# Minibinder replacements against a Catenibacterium SIS domain-containing protein

This site on the SIS domain-containing protein from Catenibacterium mixes two kinds of chemistry. A helix and the loop before it display tyrosines and aliphatic side chains among charged groups, so a binder has to cover nonpolar surface while leaving polar atoms with a partner or access to water.

Target sequence: MKLIQKLIQDIKQANKVYLYAHGDVRSVCYNIQRELQIYDIQTIICDADFNKDYHFLDNDLLIVLSTNGHSFHYNKRVIKRIKESHVDQWLITCNESITLCQNQIIVPLLDEKYSEYIIKYMIDILLLELQN

Starting binder sequence: MSEARRVLKESDEELAEFFKSGGKESVEEIVEKLLEKLRELGVTKKVGDVSLEEVREAAKKDPEEFRKSSLFKRFIKEALREILLNLN

Structure prediction before any mutation:
């Protein structure tokens, strides 16, 4: 099964979808939340510090967006909290060297300057495929 | 018009403008990266409605004019879509 189809399946089957991002790509989380709510999928945008206690249930889903993972270098606490969350997790990133989540989608890194827009476009494609 | 269609349209405009403003990689390098990934997927003649031979020729002939063209924008969008949909 293709990774995008597996992620779509996980989103549709999830009890709640939690979205986490740091930095400029965080704006994409608001677009995802808006679109998923049209399909009655409960979607929560995590705080930027990932400091709240979210009380994840077994059938919840966490989607992490990061262009290059550079902000995680500063926030080892956030990495630890994500890894300890015991929730099904997806990472969408341009950096194939990151091993943060159980599942990941590595999008092409065409240029570091453009990585935010590439992720935005890939998310638009994901959301269009979710309608099918 | 649904919210999904509006969002996708906005991304298209931002993506094209973003590449026009320049970056670290040349147009030729971006094209080669995408063509290599498409070749790995077995896509060698066209992606969507975009001819890959036409892309190669345009990028070689006049990279600066190609960067501004609708062909470049369509190529980037169709290539990225094809790659994302076929990730294993």
């Amino acid at each position: 099964m293709k990774l995008i189809q597996k992620l779509i399946q996980d989103i549709k089957q999830a009890n709640k979808v939690y979205l986490y991002a740091h930095g400029d790509v965080r704006s994409v989380c608001y677009n995802i939340q808006r679109e998923l709510q049209i399909y009655d999928i409960q979607t929560i945008i995590c705080d930027a510090d990932f400091n709240k206690d979210y009380h994840f249930l077994d059938n919840d889903l966490l989607i992490v967006l990061s262009t290059n993972g550079h902000s995680f270098h500063y926030n080892k606490r956030v990495i630890k909290r994500i890894k300890e969350s015991h929730v099904d997790q997806w990472l969408i990133t341009c950096n194939e060297s990151i091993t943060l989540c159980q599942n990941q989608i590595i999008v092409p890194l065409l240029d570091e300057k453009y990585s935010e827009y590439i992720i935005k476009y890939m998310i638009d494609i994901l959301l269009l495929e979710l309608q099918n | 018009m649904s919210e999904a269609r509006r969002v996708l349209k906005e991304s298209d405009e931002e993506l094209a403008e973003f590449f026009k403003s320049g970056g670290k990689e040349s147009v030729e390098e971006i094209v080669e990266k995408l063509l290599e990934k498409l070749r790995e997927l077995g896509v060698t003649k066209k992606v969507g409605d975009v001819s890959l031979e036409e892309v190669r020729e345009a990028a070689k002939k006049d990279p600066e004019e190609f960067r501004k063209s609708s062909l470049f924008k369509r190529f980037i969008k169709e290539a990225l879509r094809e790659i994302l949909l076929n990730l294993n």

The 88-residue binder initially lays helices 1 and 5 against the target helix bearing Tyr114, Tyr121 and Ile125, while helix 2 meets the target loop at Pro108 and Leu110. All structures and binding effects here are computed rather than measured, and may be mistaken. Each variant is compared with its parent, the best design up to that point.

## Isoleucine in place of Leu80

With isoleucine introduced at binder position 80, predicted affinity falls. Leu80, in helix 5, nestles among target Pro108, Leu110, Ile118, Tyr121 and Met122. Isoleucine keeps only Tyr121 of these and adds target Leu109. The two side chains are the same size, so the likely problem is shape: branching next to the backbone seems to fit this pocket less well.

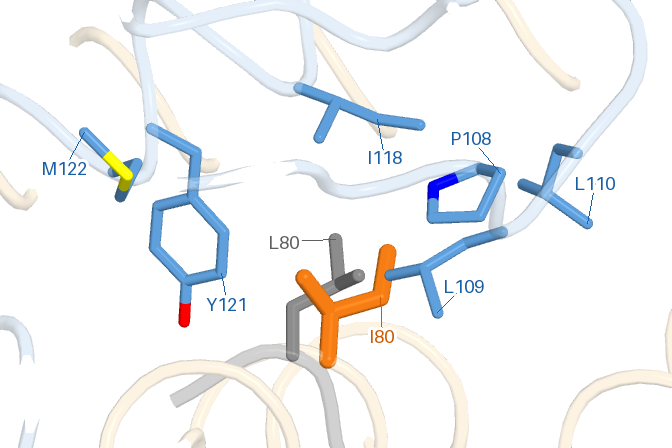
Isoleucine (orange) in place of binder Leu80 (gray), with target residues including Pro108, Ile118 and Tyr121 in blue. Dashes in these pictures mark polar contacts in a single prediction; the description keeps to bonds found in a majority of the models.

## Isoleucine in place of Phe18, proline in place of Ser21

Swap in isoleucine at 18 and proline at 21, and the binder ends up weaker in the prediction. Ile18, in helix 1, still touches target Tyr114, adds a backbone hydrogen bond to it and reaches target Tyr117. In the following loop, proline gives up serine's faint contact with target Lys113 and Tyr114. The whole binder also shifts, and neither replacement can be blamed separately.

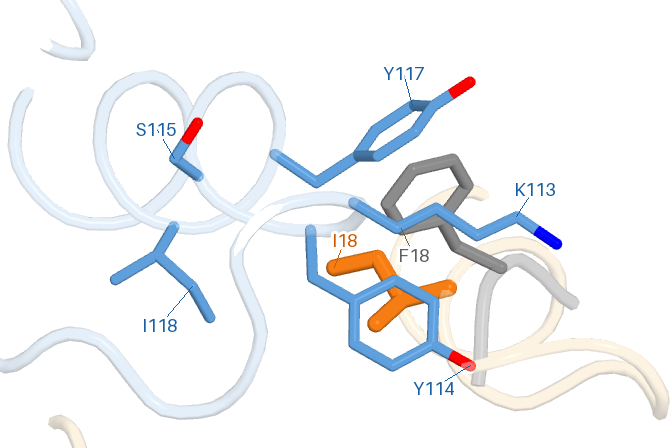
Isoleucine in place of binder Phe18, with target Tyr114 and Tyr117.

## Glutamate in place of Ser2, glycine in place of Glu25

This variant tries glutamate at 2 and glycine at 25; modelled binding drops. Position 2 loses only a glancing contact with target Gln131. Binder Glu25 rests against target Asp111 and makes a backbone hydrogen bond to it, whereas glycine hardly reaches it. A more flexible loop may be the cost, though the two replacements are not separated.

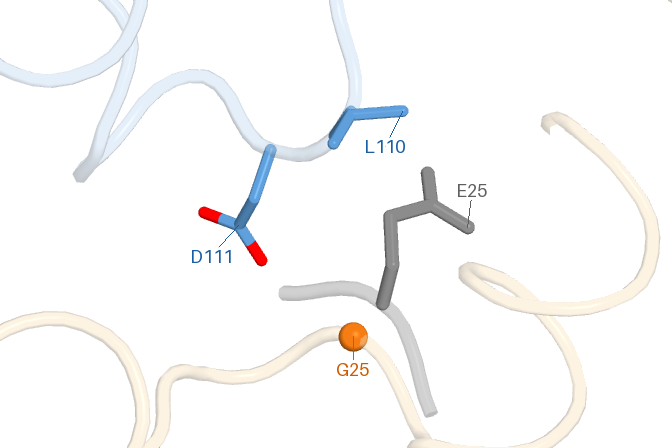
Glycine in place of binder Glu25, with target Leu110 and Asp111.

## Alanine in place of Phe18

Taken alone, alanine at 18 is expected to make the binder hold the target far more tightly than the parent does. Phenylalanine leans on target Tyr114, while alanine sits against target Tyr117. Nearby, binder Leu15 gains target Ile118, binder Phe19 gains target Leu110, and binder Ser21 forms a backbone hydrogen bond with target Tyr114. Removing the ring plausibly lets this end of helix 1 settle more snugly. This variant becomes the parent.

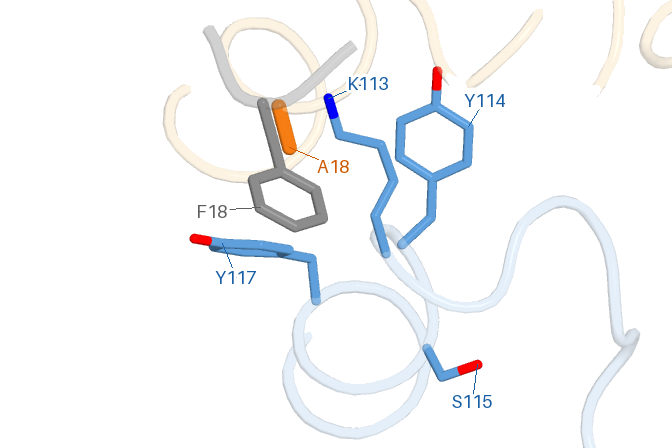
Alanine in place of binder Phe18, with target Tyr114 and Tyr117.

## Glutamate in place of Lys33, tyrosine in place of Leu80, aspartate in place of Leu84

Relative to the parent, glutamate at 33, tyrosine at 80 and aspartate at 84 make the predicted interaction far weaker. In the parent, Lys33 lies on target Leu110, Leu80 on target Pro108 and Tyr121, and Leu84 on target Val107 and Met122. The variant cannot be placed reliably, so its contacts are unknown. Burying aspartate's charge is one plausible penalty, and crowding by tyrosine another.

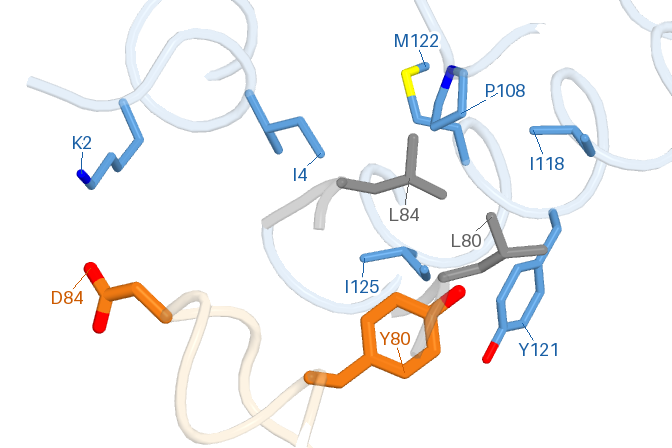
Aspartate in place of binder Leu84 and tyrosine in place of Leu80, overlaid on the parent's pose near target Pro108, Tyr121 and Met122.

## Valine in place of Glu14

With valine introduced at 14, computed affinity falls. The parent's glutamate, in helix 1, forms a salt bridge with target Lys120. Valine trades this for nonpolar contact with target Tyr117, which apparently does not repay the lost charge pair. Valine is also less suited to a helix.

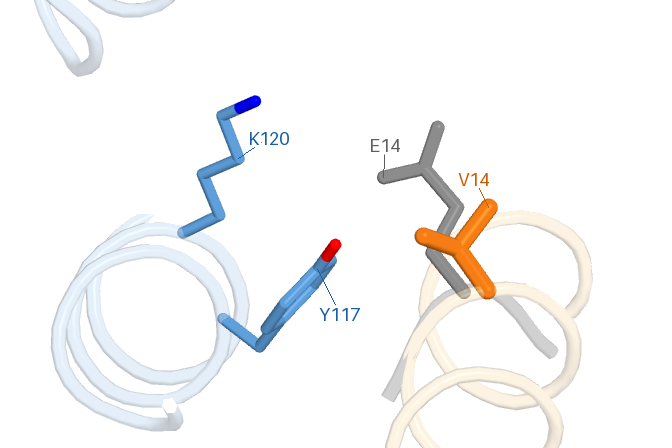
Valine in place of binder Glu14, with target Tyr117 and Lys120.

## Tyrosine in place of Phe19, arginine in place of Lys77, methionine in place of Leu84

Swap in tyrosine at 19, arginine at 77 and methionine at 84, and the predicted result is a much weaker binder. Position 19 still covers target Leu110 and Tyr114, and position 77 keeps its backbone hydrogen bond to target Tyr121. Methionine leaves target Val107, keeps Met122 and adds Tyr121 and Ile125. Binder helix 2 loses contacts with target Pro108 and Tyr114, but these changes do not clearly explain so large a drop.

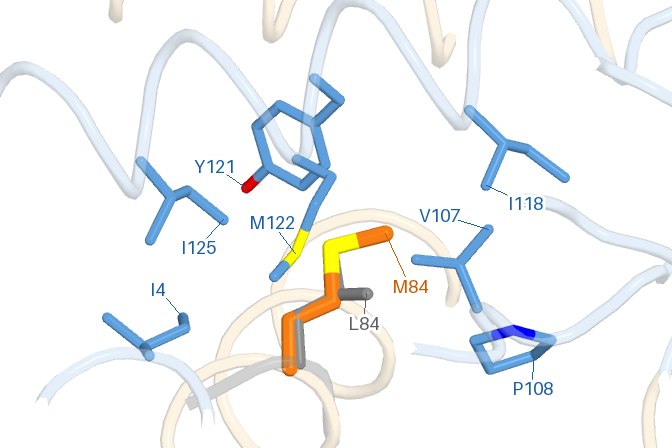
Methionine in place of binder Leu84, with target Val107, Met122 and Ile125.

## Alanine in place of Arg5, proline in place of Val7, glutamine in place of Leu87

This variant tries alanine at 5, proline at 7 and glutamine at 87; modelled binding drops sharply. Position 5 loses a marginal contact with target Leu128, and proline only grazes target Asp124, where valine sits firmly. Glutamine actually adds contacts, including a hydrogen bond to the backbone of target Ile106. Proline lacks the amide hydrogen that a helix needs, so distortion of helix 1 is a reasonable but unproven cause.

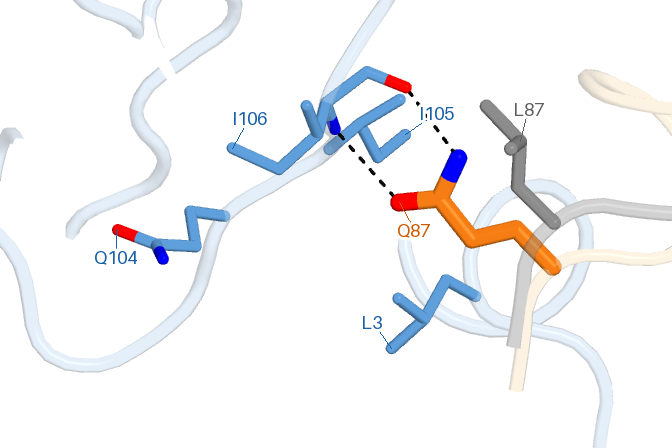
Glutamine in place of binder Leu87, with target Leu3, Ile105 and Ile106.

## Arginine in place of both Glu3 and Leu71

Taken together, arginines at 3 and 71 give a variant predicted to bind more tightly than the parent. Binder Glu3, early in helix 1, sits near the like charge of target Glu35. Arginine turns that into a salt bridge and also lies against target Ile38, although it is close to target Arg34. Position 71 has no lasting target contact before or after, so the charge reversal at 3 is the likelier contributor, without being isolated. Both replacements carry forward.

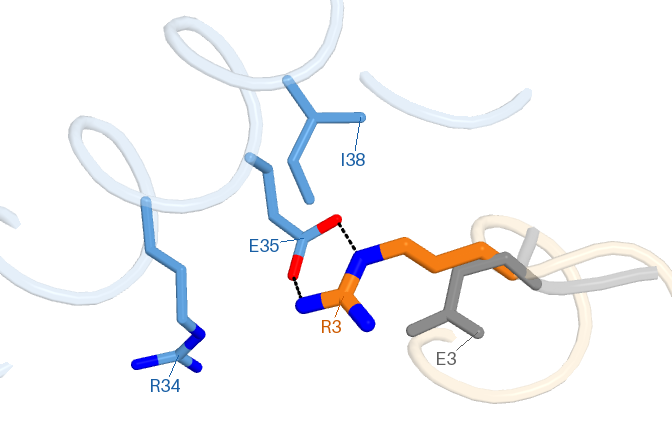
Arginine in place of binder Glu3, with target Arg34, Glu35 and Ile38.

## Asparagine in place of Leu84

Relative to the parent, asparagine at 84 makes the computed interaction far weaker. Leucine contacts target Val107 and Met122, whereas the variant has no dependable bound arrangement. Asparagine is close to leucine in size, which points to polarity: its amide would probably shed water without finding hydrogen-bond partners in this greasy patch.

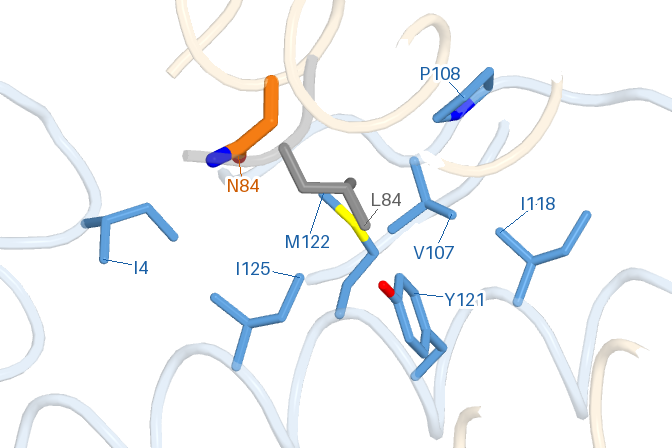
Asparagine in place of binder Leu84, with target Val107, Met122 and Ile125.

## Phenylalanine in place of Leu8

With phenylalanine introduced at 8, predicted affinity falls. From helix 1, leucine spans target Tyr121, Asp124 and Ile125, but the ring keeps only Asp124. Binder Ala4 and Val7 also lose contacts, suggesting that the rigid ring props this stretch of helix away from the target.

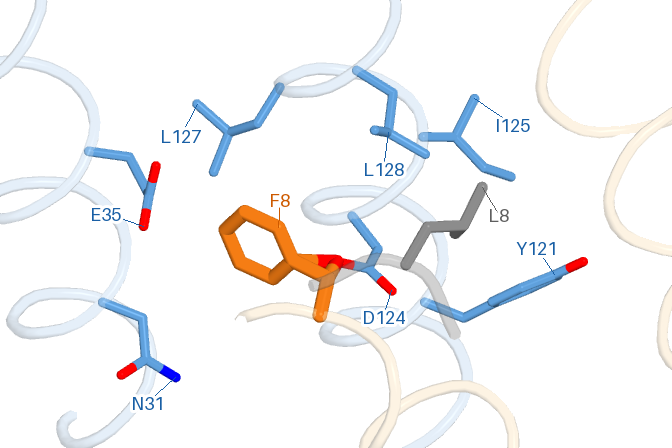
Phenylalanine in place of binder Leu8, with target Tyr121, Asp124 and Ile125.

## Tyrosine in place of Phe19, asparagine in place of Gly22, glutamine in place of Lys33

Swap in tyrosine at 19, asparagine at 22 and glutamine at 33, and the binder is predicted to end up much weaker. Tyrosine retains target Leu110 and Tyr114. Asparagine adds a backbone hydrogen bond to target Tyr114, but neighbouring binder Ser21 loses its bonds to target Lys113 and Tyr114. Glutamine lacks lysine's hydrogen bond to the backbone of target Leu110. Disturbed hydrogen bonding may be responsible, though no single replacement can be singled out.

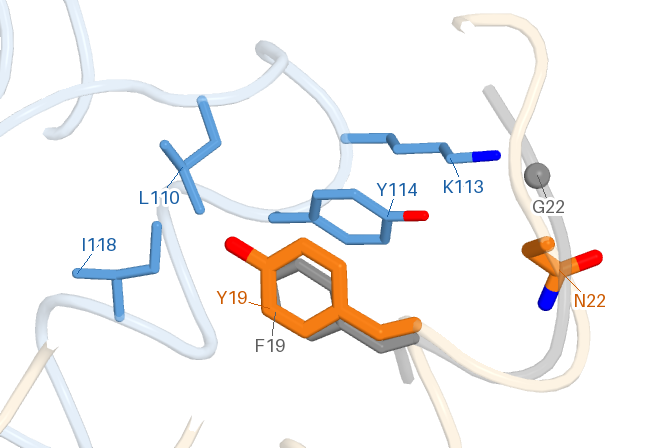
Tyrosine in place of binder Phe19 and asparagine in place of Gly22, with target Leu110, Lys113 and Tyr114.

## Proline in place of Ser21

This variant tries proline at 21 by itself; modelled binding drops steeply. Serine hydrogen-bonds to target Lys113 and, through the backbone, to target Tyr114. Proline holds neither, and binder Gly22 also loses its bond to target Lys113. With no hydroxyl and a constrained backbone, proline probably keeps the loop from taking the shape these bonds require.

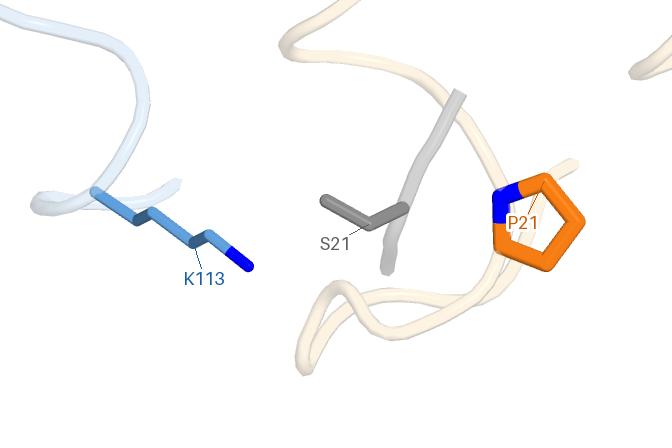
Proline in place of binder Ser21, with target Lys113.

## Isoleucine in place of Leu8, leucine in place of both Ser11 and Phe19

Taken together, isoleucine at 8 and leucines at 11 and 19 are expected to leave binding far looser than the parent's. Position 8 exchanges target Tyr121 and Ile125 for Leu128, and position 19 loses target Leu110. Leucine at 11 covers target Asp124 without supplying serine's hydrogen bond, which may leave that carboxylate poorly satisfied. Any of these helix 1 changes could contribute.

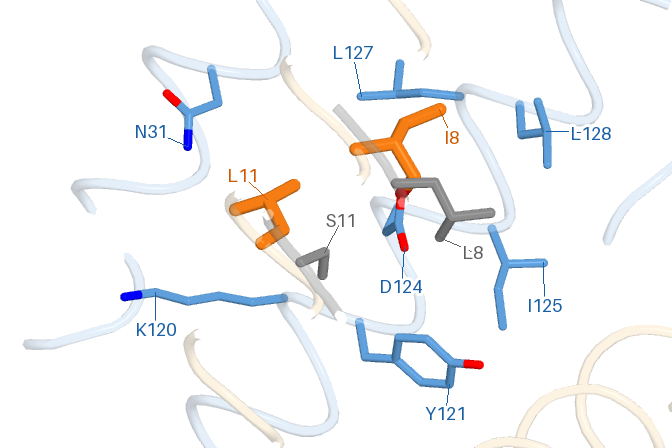
Isoleucine in place of binder Leu8 and leucine in place of Ser11, with target Lys120, Asp124 and Leu128.

## Valine in place of Arg67, alanine in place of Asn86, serine in place of Leu87

Relative to the parent, valine at 67, alanine at 86 and serine at 87 make the predicted interaction much weaker. Valine removes a hydrogen bond from helix 4 to target Tyr114, and alanine loses a light touch on target Lys2. Serine preserves the backbone pairing with target Leu3. Binder Leu80 also slips off target Pro108 and Ile118, so part of the cost may be indirect.

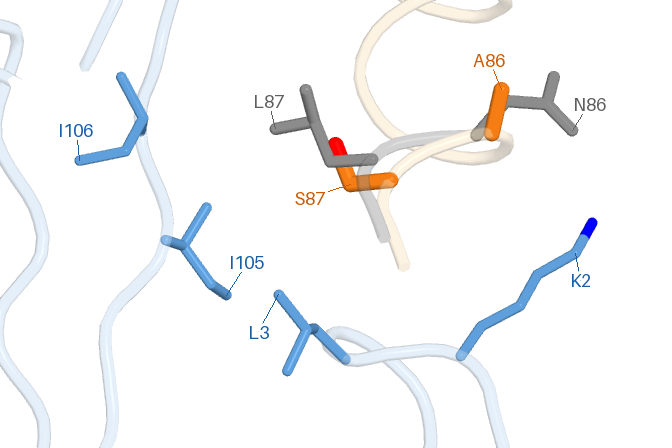
Serine in place of binder Leu87 and alanine in place of Asn86, with target Lys2, Leu3 and Ile105.

## Glutamate in place of Asp12, phenylalanine in place of Leu84, methionine in place of Leu87

With glutamate at 12, phenylalanine at 84 and methionine at 87 introduced, computed affinity rises. The longer glutamate rests on target Tyr121, which aspartate scarcely reaches. Phenylalanine keeps target Val107 and Met122 while adding Ile118, Tyr121 and Ile125. Methionine retains the backbone bond to target Leu3 and adds contact with target Ile105. Fuller coverage of nonpolar surface is a likely explanation, with credit going to the set. All three replacements carry forward.

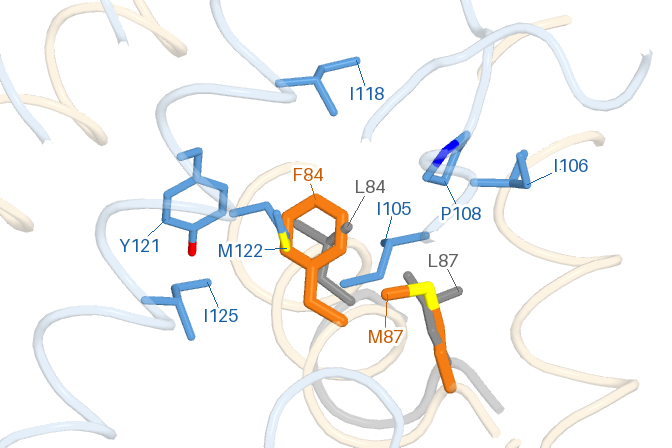
Phenylalanine in place of binder Leu84 and methionine in place of Leu87, with target Ile105, Ile118 and Met122.

## Serine in place of Leu80

Swap in serine at 80, and the binder ends up far weaker in the prediction. Leucine fits against target Pro108, Ile118 and Tyr121, while serine merely brushes the pocket. Binder Lys33 also loses target Leu110, and binder Phe84 loses target Ile118. A small polar side chain probably leaves a cavity that loosens its neighbours.

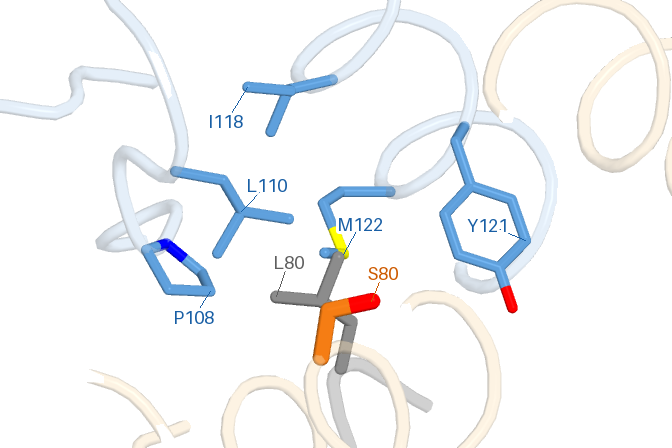
Serine in place of binder Leu80, with target Pro108, Ile118 and Tyr121.

## The final design and what the target wants

The best design is the variant that adds Glu12, Phe84 and Met87 to the earlier Ala18, Arg3 and Arg71. It is predicted to bind far better than the starting design, with a confidently modelled interface.

Final binder sequence: MSRARRVLKESEEELAEAFKSGGKESVEEIVEKLLEKLRELGVTKKVGDVSLEEVREAAKKDPEEFRKSSRFKRFIKEALREIFLNMN

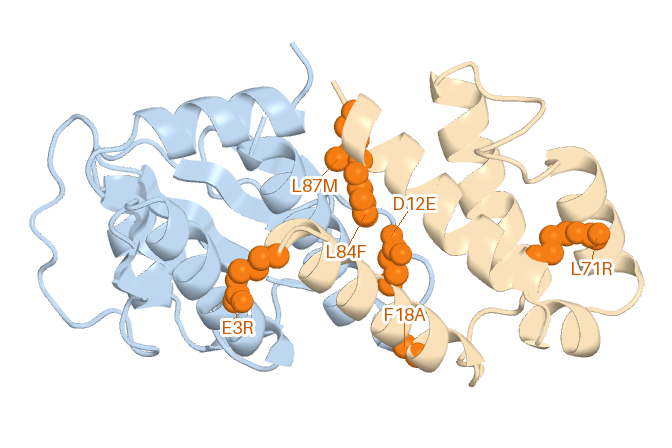
The final complex, with the target pale blue, the binder pale orange and side chains that differ from the start as orange spheres.

The predictions favor a nonpolar core on binder helix 5, facing target Val107, Pro108, Ile118, Tyr121 and Met122. Leucine suits position 80 better than isoleucine or serine. Position 84 calls for a large hydrophobic side chain, either leucine or, as in the best combination, phenylalanine. On helix 1, fit appears to matter more than bulk: leucine at 8 and alanine at 18 each outperform phenylalanine, while binder Leu15 and Phe19 cover the adjoining surface.

Around this core, the favored designs match the target's polar groups. Binder Glu14 pairs with target Lys120, and binder Ser21 bonds to target Lys113 and Tyr114. Binder Arg3, Ser11 and Arg67 meet target Glu35, Asp124 and Tyr114 respectively, though their support comes only from combined replacements. The predictions argue against small polar side chains at 80 or 84, proline in the loop at 21, and giving up the salt bridge at 14 for a little extra nonpolar contact.